A tyrosine on one of the target's helices lies at the heart of this site, with several binder side chains gathered around its ring. The target is a PadR-like transcriptional regulator from Desulfurellales, possibly one domain of it, and the binder is a nanobody of 124 residues. Every structure here is computed, and every outcome is a model's prediction of how well the interface holds, with nothing measured.

Target sequence: MSEVNVKIKGWCKNYPGERPPRFLRAFLLLFLAEGEAHGYELIEKLKDMGVKYETHEFGYVYKTLRNMEKEGLLNSRWNVKEKGAAKRIYRITDKGMANLDEWVRVLSNIKDSINSFLKAYTRIKEEKQN

Starting nanobody: DVQLVESGGGLVQPGGSLRLSCAYSGSIYDPIITDWYRQAPGKERELVAGIIPGEGNYADSTNYADSVKGRFTISRDSAKNTVYLQMNSLKPEDTAVYYCNALWIEKKHETAYWGQGTQVTVSS

The two are predicted to dock like this:
Amino acid sequence: MSEVNVKIKGWCKNYPGERPPRFLRAFLLLFLAEGEAHGYELIEKLKDMGVKYETHEFGYVYKTLRNMEKEGLLNSRWNVKEKGAAKRIYRITDKGMANLDEWVRVLSNIKDSINSFLKAYTRIKEEKQN
Amino acid sequence: DVQLVESGGGLVQPGGSLRLSCAYSGSIYDPIITDWYRQAPGKERELVAGIIPGEGNYADSTNYADSVKGRFTISRDSAKNTVYLQMNSLKPEDTAVYYCNALWIEKKHETAYWGQGTQVTVSS
Repeated sequence: MSEVNVKIKGWCKNYPGERPPRFLRAFLLLFLAEGEAHGYELIEKLKDMGVKYETHEFGYVYKTLRNMEKEGLLNSRWNVKEKGAAKRIYRITDKGMANLDEWVRVLSNIKDSINSFLKAYTRIKEEKQN
Repeated sequence: DVQLVESGGGLVQPGGSLRLSCAYSGSIYDPIITDWYRQAPGKERELVAGIIPGEGNYADSTNYADSVKGRFTISRDSAKNTVYLQMNSLKPEDTAVYYCNALWIEKKHETAYWGQGTQVTVSS
């Protein structure tokens, strides 16, 4: 339908004070828990989850992966092809899996808070109409 | 075809300086990331420095291995399709083959390329 509606309703951009996307690390850990991947595959997986980066923002994803590897959440290796071409393949570590578990708890709490907010608003709207 | 050509290596005394260049060609786009790696004999390649170009008025994002912070500076000149590694206060342990690695995404396809390397030797 409309690409404009998807941009306007981007979940990351609706969250006050959050750098879009605030949860990038959680998504990257989740995807790598499914299997190893190179960076552009991860960018495509983000897009499938409704988190779209524009081309000029791709560097941020790669910077995040590099920082996560420095923190020990990921490992990487080079898959070398012909004539100097290569792909860097990332995989999650045990520390990364533990960090993902922490993210799941954080996201569950955020979900509960959002639900409470929405319920309160609905109640307010219904009471004022009466 | 993308090509990366390193240059600027050589023999230098401890405390000296060298400036490495990584010139890229074969694409109309700048790379998303450019890194310098090095490999000493019998060791694995290790990341030395990296640069992610900033957009518009934003500064480039750079990072360095702890062993070279304060001595090495990565920079770029997009008009010349070149990334530089300024190496100051060189030490014998900096002796290695230095490799440029740069990553492109074109038409939804990711490819990183390695240069052939340039030798840096720090010896009295």

Numbering runs sequentially along each chain and follows no antibody scheme. The tyrosine is the target's Y62, met at the start by the binder's I33, L103, I105 and E110. Nearby, the target offers the aromatic rings of Y40, F58 and W78 and the positive charges of K63, R66, K87 and R88. Each mutant is built on the working design, the best so far, and compared with it.

## Mutant 1: E55G and E110D

With E55G in CDR2 and E110D in CDR3, the mutant scores above the starting design. The binder's E110 already hydrogen-bonds to the target's Y62 and to the backbone of Y40. The shorter D110 keeps those bonds and adds others to H38 and the G39 backbone, plus a salt bridge with K87. G55 gives up most of the glutamate's contact with target H56. The closer fit of aspartate is a plausible cause, though the substitutions come together, and both enter the working design.

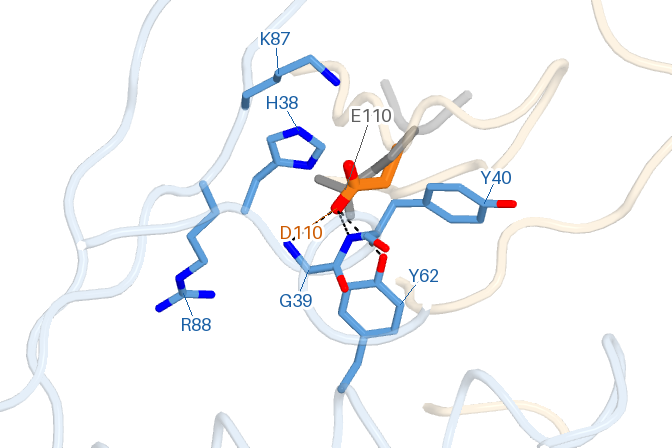
E110D beside target H38, G39, Y40, Y62, K87 and R88, with the old side chain gray, the new one orange and the target's residues blue. The close-ups each come from a single predicted structure, whose polar contacts are dashed; only those that persist from model to model count as bonds in the text.

## Mutant 2: G56R and Y113F

The pair G56R and Y113F scores level with the working design and is not kept. Binder position 56, in CDR2, makes no lasting contact as glycine or arginine. In CDR3, F113 rests on target A85 just as the tyrosine does, which suggests that the hydroxyl adds little.

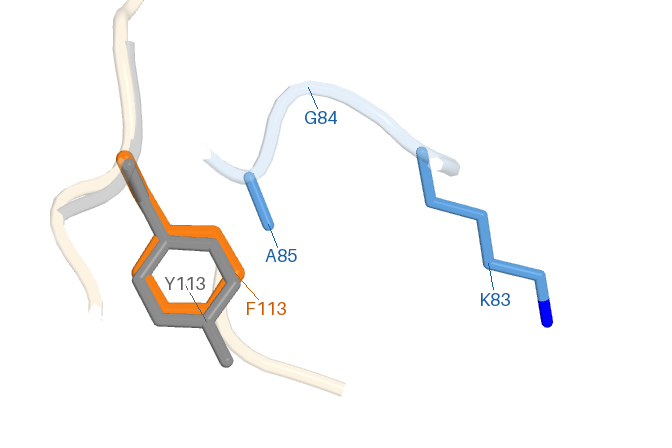
Y113F near target K83, G84 and A85.

## Mutant 3: L103M and H109D

Two CDR3 substitutions, L103M and H109D, together score above the working design. Methionine lies against target Y62 as leucine does. The clearer change is at 109, where a histidine that only grazes target K87 becomes an aspartate that forms a salt bridge with it. The binder's D35 also gains a bridge to R88, while its S61 loses a hydrogen bond to K63. Better charge pairing may explain the gain, but neither substitution is tested alone. Both are carried forward.

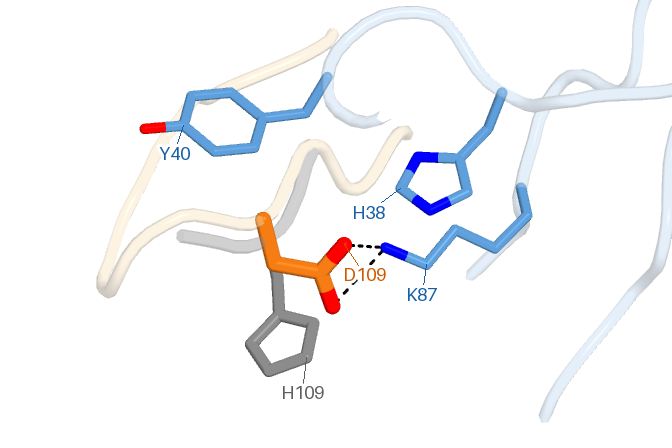
H109D with target H38, Y40 and K87.

## Mutant 4: D110S

D110S alone scores far below the working design. Serine loses the hydrogen bonds to the target's H38, Y62 and the backbone of G39 and Y40, leaving only the bond from its own backbone to K87. The carboxylate apparently anchors CDR3 in a way that one small hydroxyl cannot.

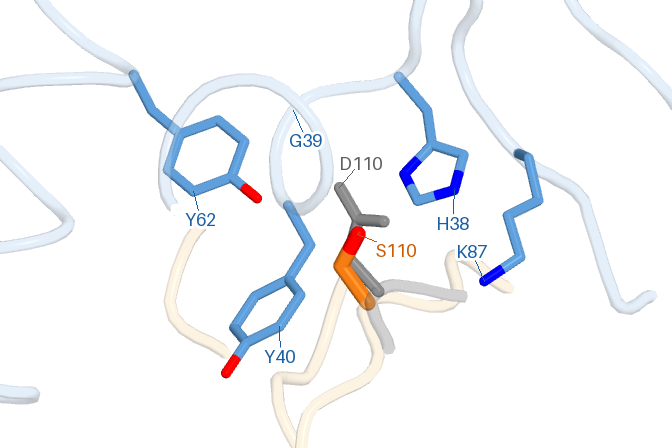
D110S among target H38, G39, Y40, Y62 and K87.

## Mutant 5: D35I

In CDR1, D35I drops the mutant far below the working design. The aspartate forms salt bridges with two target arginines, R66 and R88, and isoleucine can pair with neither. The model cannot place this mutant reliably, so there are no new contacts to read, but a hydrocarbon seems ill suited to such a charged spot.

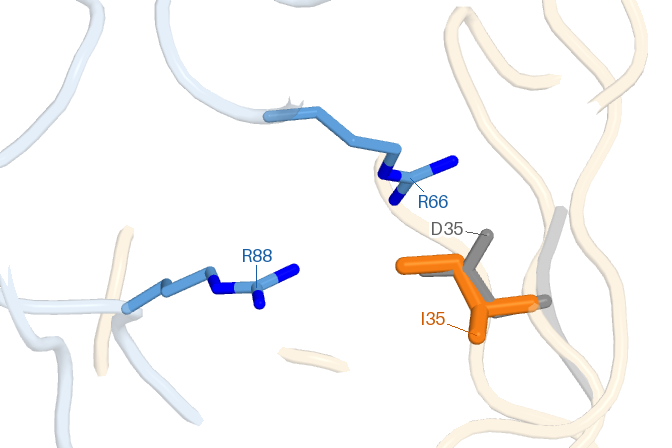
D35I, overlaid on the working design's pose, with target R66 and R88.

## Mutant 6: N101Y and D110R

Combining N101Y and D110R in CDR3 gives a mutant that scores far below the working design. Its binding mode is uncertain. Arginine replaces the acid that accepts hydrogen bonds around target Y40 and Y62, which could be damaging enough by itself. The effect of the larger ring at 101, where asparagine touches target W78, cannot be separated out.

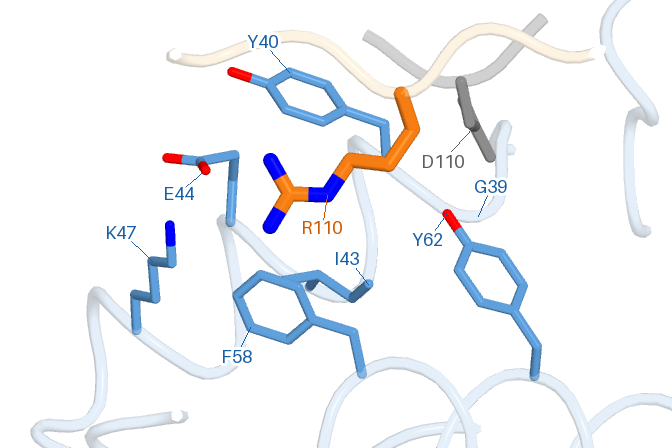
D110R with target G39, Y40, I43, E44, K47, F58 and Y62.

## Mutant 7: D35Q

The D35Q mutant scores far below the working design. Again, no dependable pose emerges. Glutamine is polar and can hydrogen-bond, but it is longer than aspartate and uncharged. Polarity alone thus appears insufficient beside the target's R66 and R88.

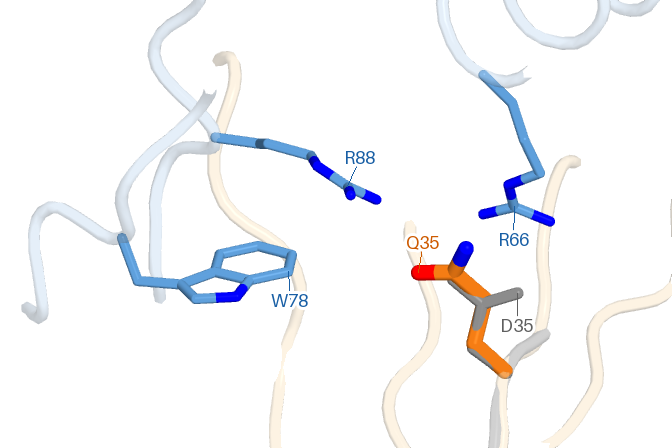
D35Q, superimposed on the working design's pose, near target R66, W78 and R88.

## Mutant 8: D110E

Restoring glutamate with D110E scores below the working design. E110 still bonds to target Y62 and the Y40 backbone, but misses the hydrogen bonds to H38 and the G39 backbone. Since the charge is unchanged, the extra methylene probably carries the carboxylate out of its best position. This supports a contribution from E110D in the first mutant.

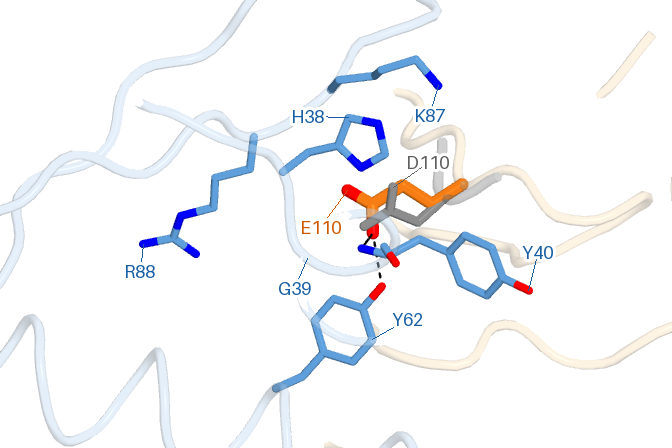
D110E beside target H38, G39, Y40, Y62, K87 and R88.

## Mutant 9: N101I

N101I scores about the same as the working design, which stays as it is. Isoleucine sits against target W78, as asparagine does. The binder's Y37 and M103 gain contacts with that tryptophan, while D35 loses its bridge to R88. These shifts may offset each other, and position 101 seems to accept either a polar or a hydrophobic residue of this size.

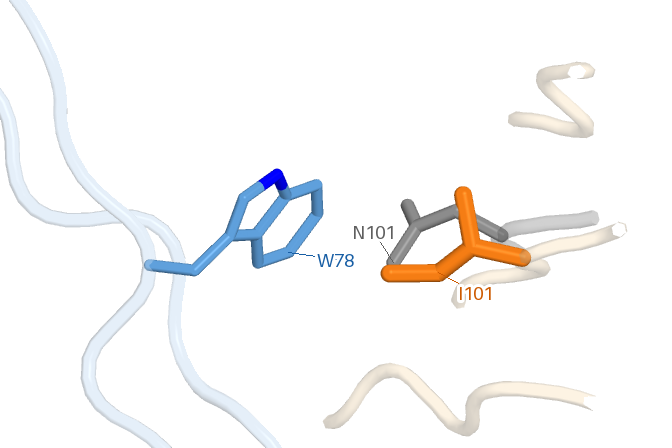
N101I next to target W78.

## Mutant 10: I105R

With I105R in CDR3, the mutant scores below the working design. Isoleucine nestles among the target's Y40, F58 and Y62. Arginine keeps the first two, loses Y62 and brings its positive charge close to target K47. The D35 bridge to R88 also goes, and a few contacts gained elsewhere do not compensate. Poorer packing and charge repulsion are both plausible causes.

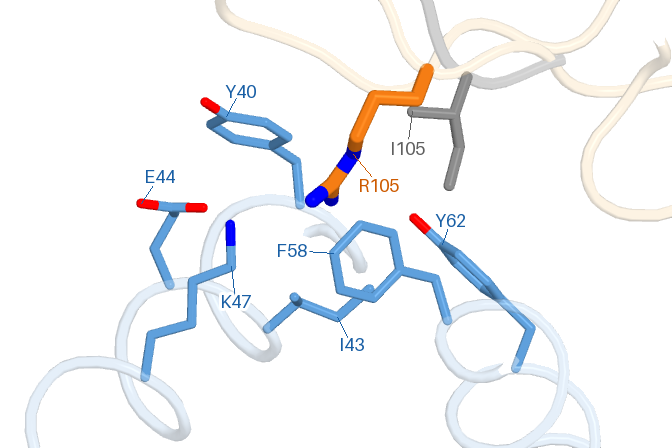
I105R with target Y40, I43, E44, K47, F58 and Y62.

## Mutant 11: D35R and Y113S

Together, D35R and Y113S score far below the working design. The model finds no convincing placement. R35 would set a positive charge beside target R66 and R88, and S113 removes the ring that covers target A85. The other results at 35 make the charge reversal a likely culprit, though the serine may contribute.

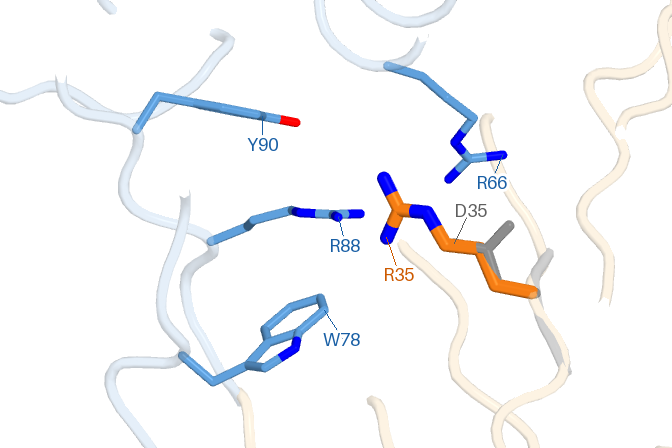
D35R, laid onto the working design's pose, with target R66, W78, R88 and Y90.

## Mutant 12: P53R

The CDR2 substitution P53R scores above the working design and is adopted. Proline has no steady contact with the target, and arginine only brushes target G59, so the contacts do not explain the gain. A change in the loop's flexibility or shape is one possibility.

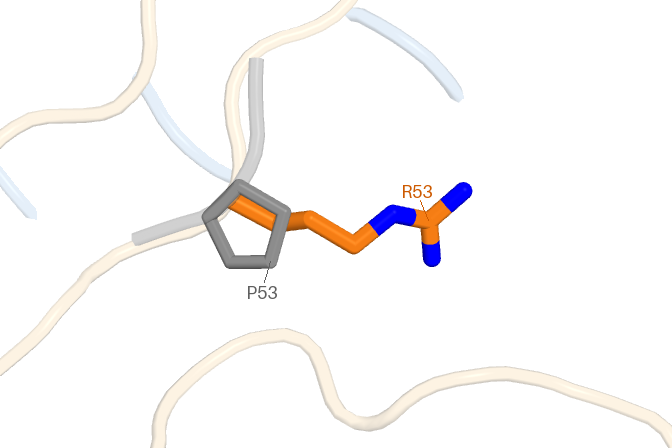
P53R, with no target residue near enough to be drawn.

## Mutant 13: R53N and I105W

Pairing R53N with I105W scores far below the working design. N53 loses the faint touch on target G59. W105 still meets target Y40 and F58 and reaches I43, but no longer packs against Y62. The bulky ring may fit this aromatic cluster poorly, although the loss of the favored R53 could share the blame.

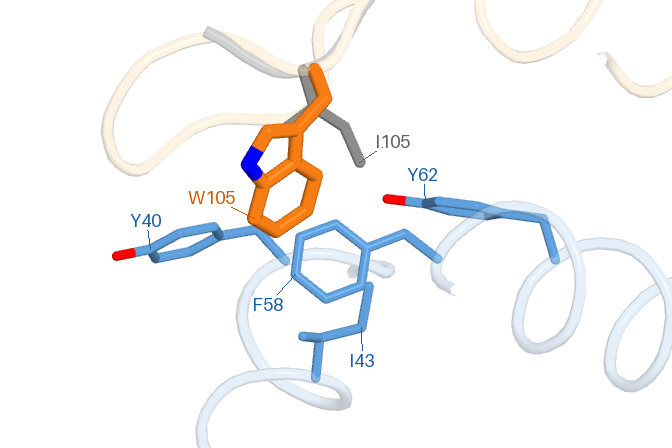
I105W among target Y40, I43, F58 and Y62.

## Mutant 14: I105V and D110S

A mutant carrying I105V and D110S scores far below the working design. Valine preserves the contacts with target Y40, F58 and Y62. Serine bonds to the Y40 backbone and keeps the backbone link to K87, but loses H38, G39 and Y62. D110S already causes a large drop alone, so this says little about valine.

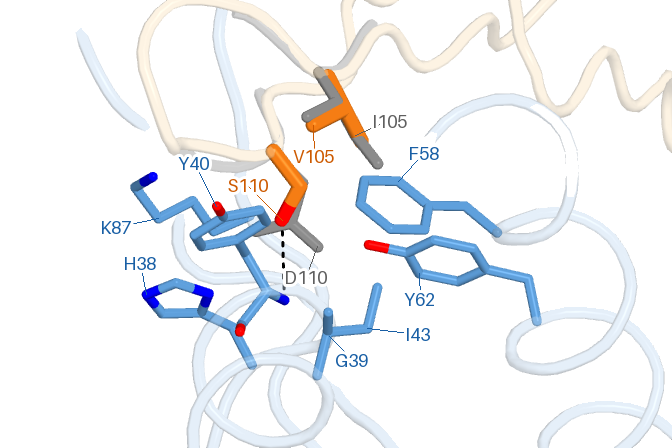
D110S and I105V with target H38, G39, Y40, I43, F58, Y62 and K87.

## Mutant 15: D35P

D35P scores far below the working design. The predicted pose is too uncertain to interpret. Proline removes the charge that pairs with target R66 and R88 and may also distort the binder's backbone. The missing negative charge is what all the substitutions at 35 share.

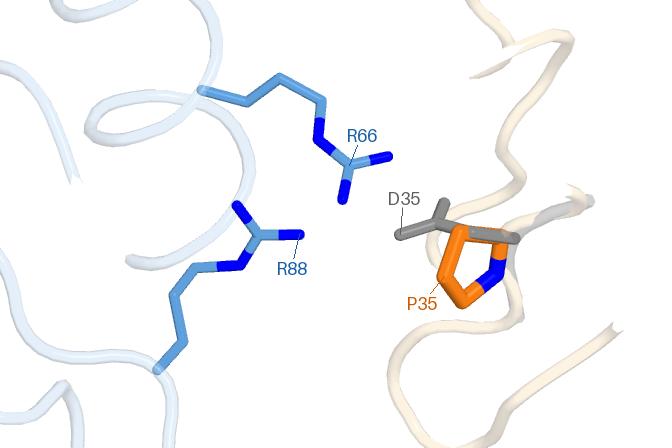
D35P, placed on the working design's pose, beside target R66 and R88.

## Mutant 16: N57Y and N101E

With N57Y in CDR2 and N101E in CDR3, the mutant scores far below the working design. Neither residue at 57 holds a contact, E101 still lies against target W78, and the binder's I32 gains contacts with F58 and G59. None of this accounts for the drop. Burying a charge against tryptophan may be costly, but an effect of Y57 on its loop cannot be excluded.

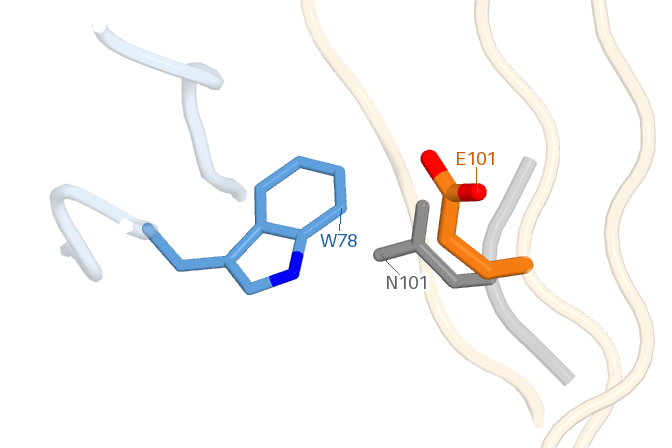
N101E next to target W78.

## What the target wants

The best design is mutant 12, which carries P53R, E55G, L103M, H109D and E110D. It scores far above the start, and its interface is predicted with confidence.

Final nanobody: DVQLVESGGGLVQPGGSLRLSCAYSGSIYDPIITDWYRQAPGKERELVAGIIRGGGNYADSTNYADSVKGRFTISRDSAKNTVYLQMNSLKPEDTAVYYCNAMWIEKKDDTAYWGQGTQVTVSS

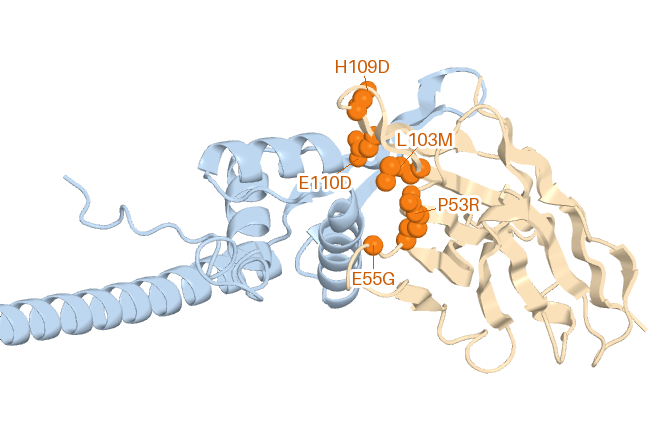
The final complex, with the target pale blue, the binder pale orange and the side chains that differ from the start as orange spheres.

The predictions favor aspartate at two binder positions above all. D35 answers the target's R66 and R88, and D110 fits the hydrogen-bonding site formed by H38, G39, Y40 and Y62, where even glutamate does less well. A third aspartate, D109, pairs with K87, though its benefit is seen only alongside M103.

Around these charges, the modelled interface favors medium-sized hydrophobic side chains: I33 and M103 against target Y62, and I105 among Y40, F58 and Y62. Position 101 takes asparagine or isoleucine against W78. Binder A112 and W114 also pack on that tryptophan and make backbone bonds to A86 and G84, although neither is varied. R53 is favored over proline for reasons that remain unclear.

The predictions argue against removing or reversing the charge at 35 or 110, and against arginine at 105. Tryptophan at 105 and tyrosine or glutamate at 101 also deserve caution, though each appears only in combination with another substitution.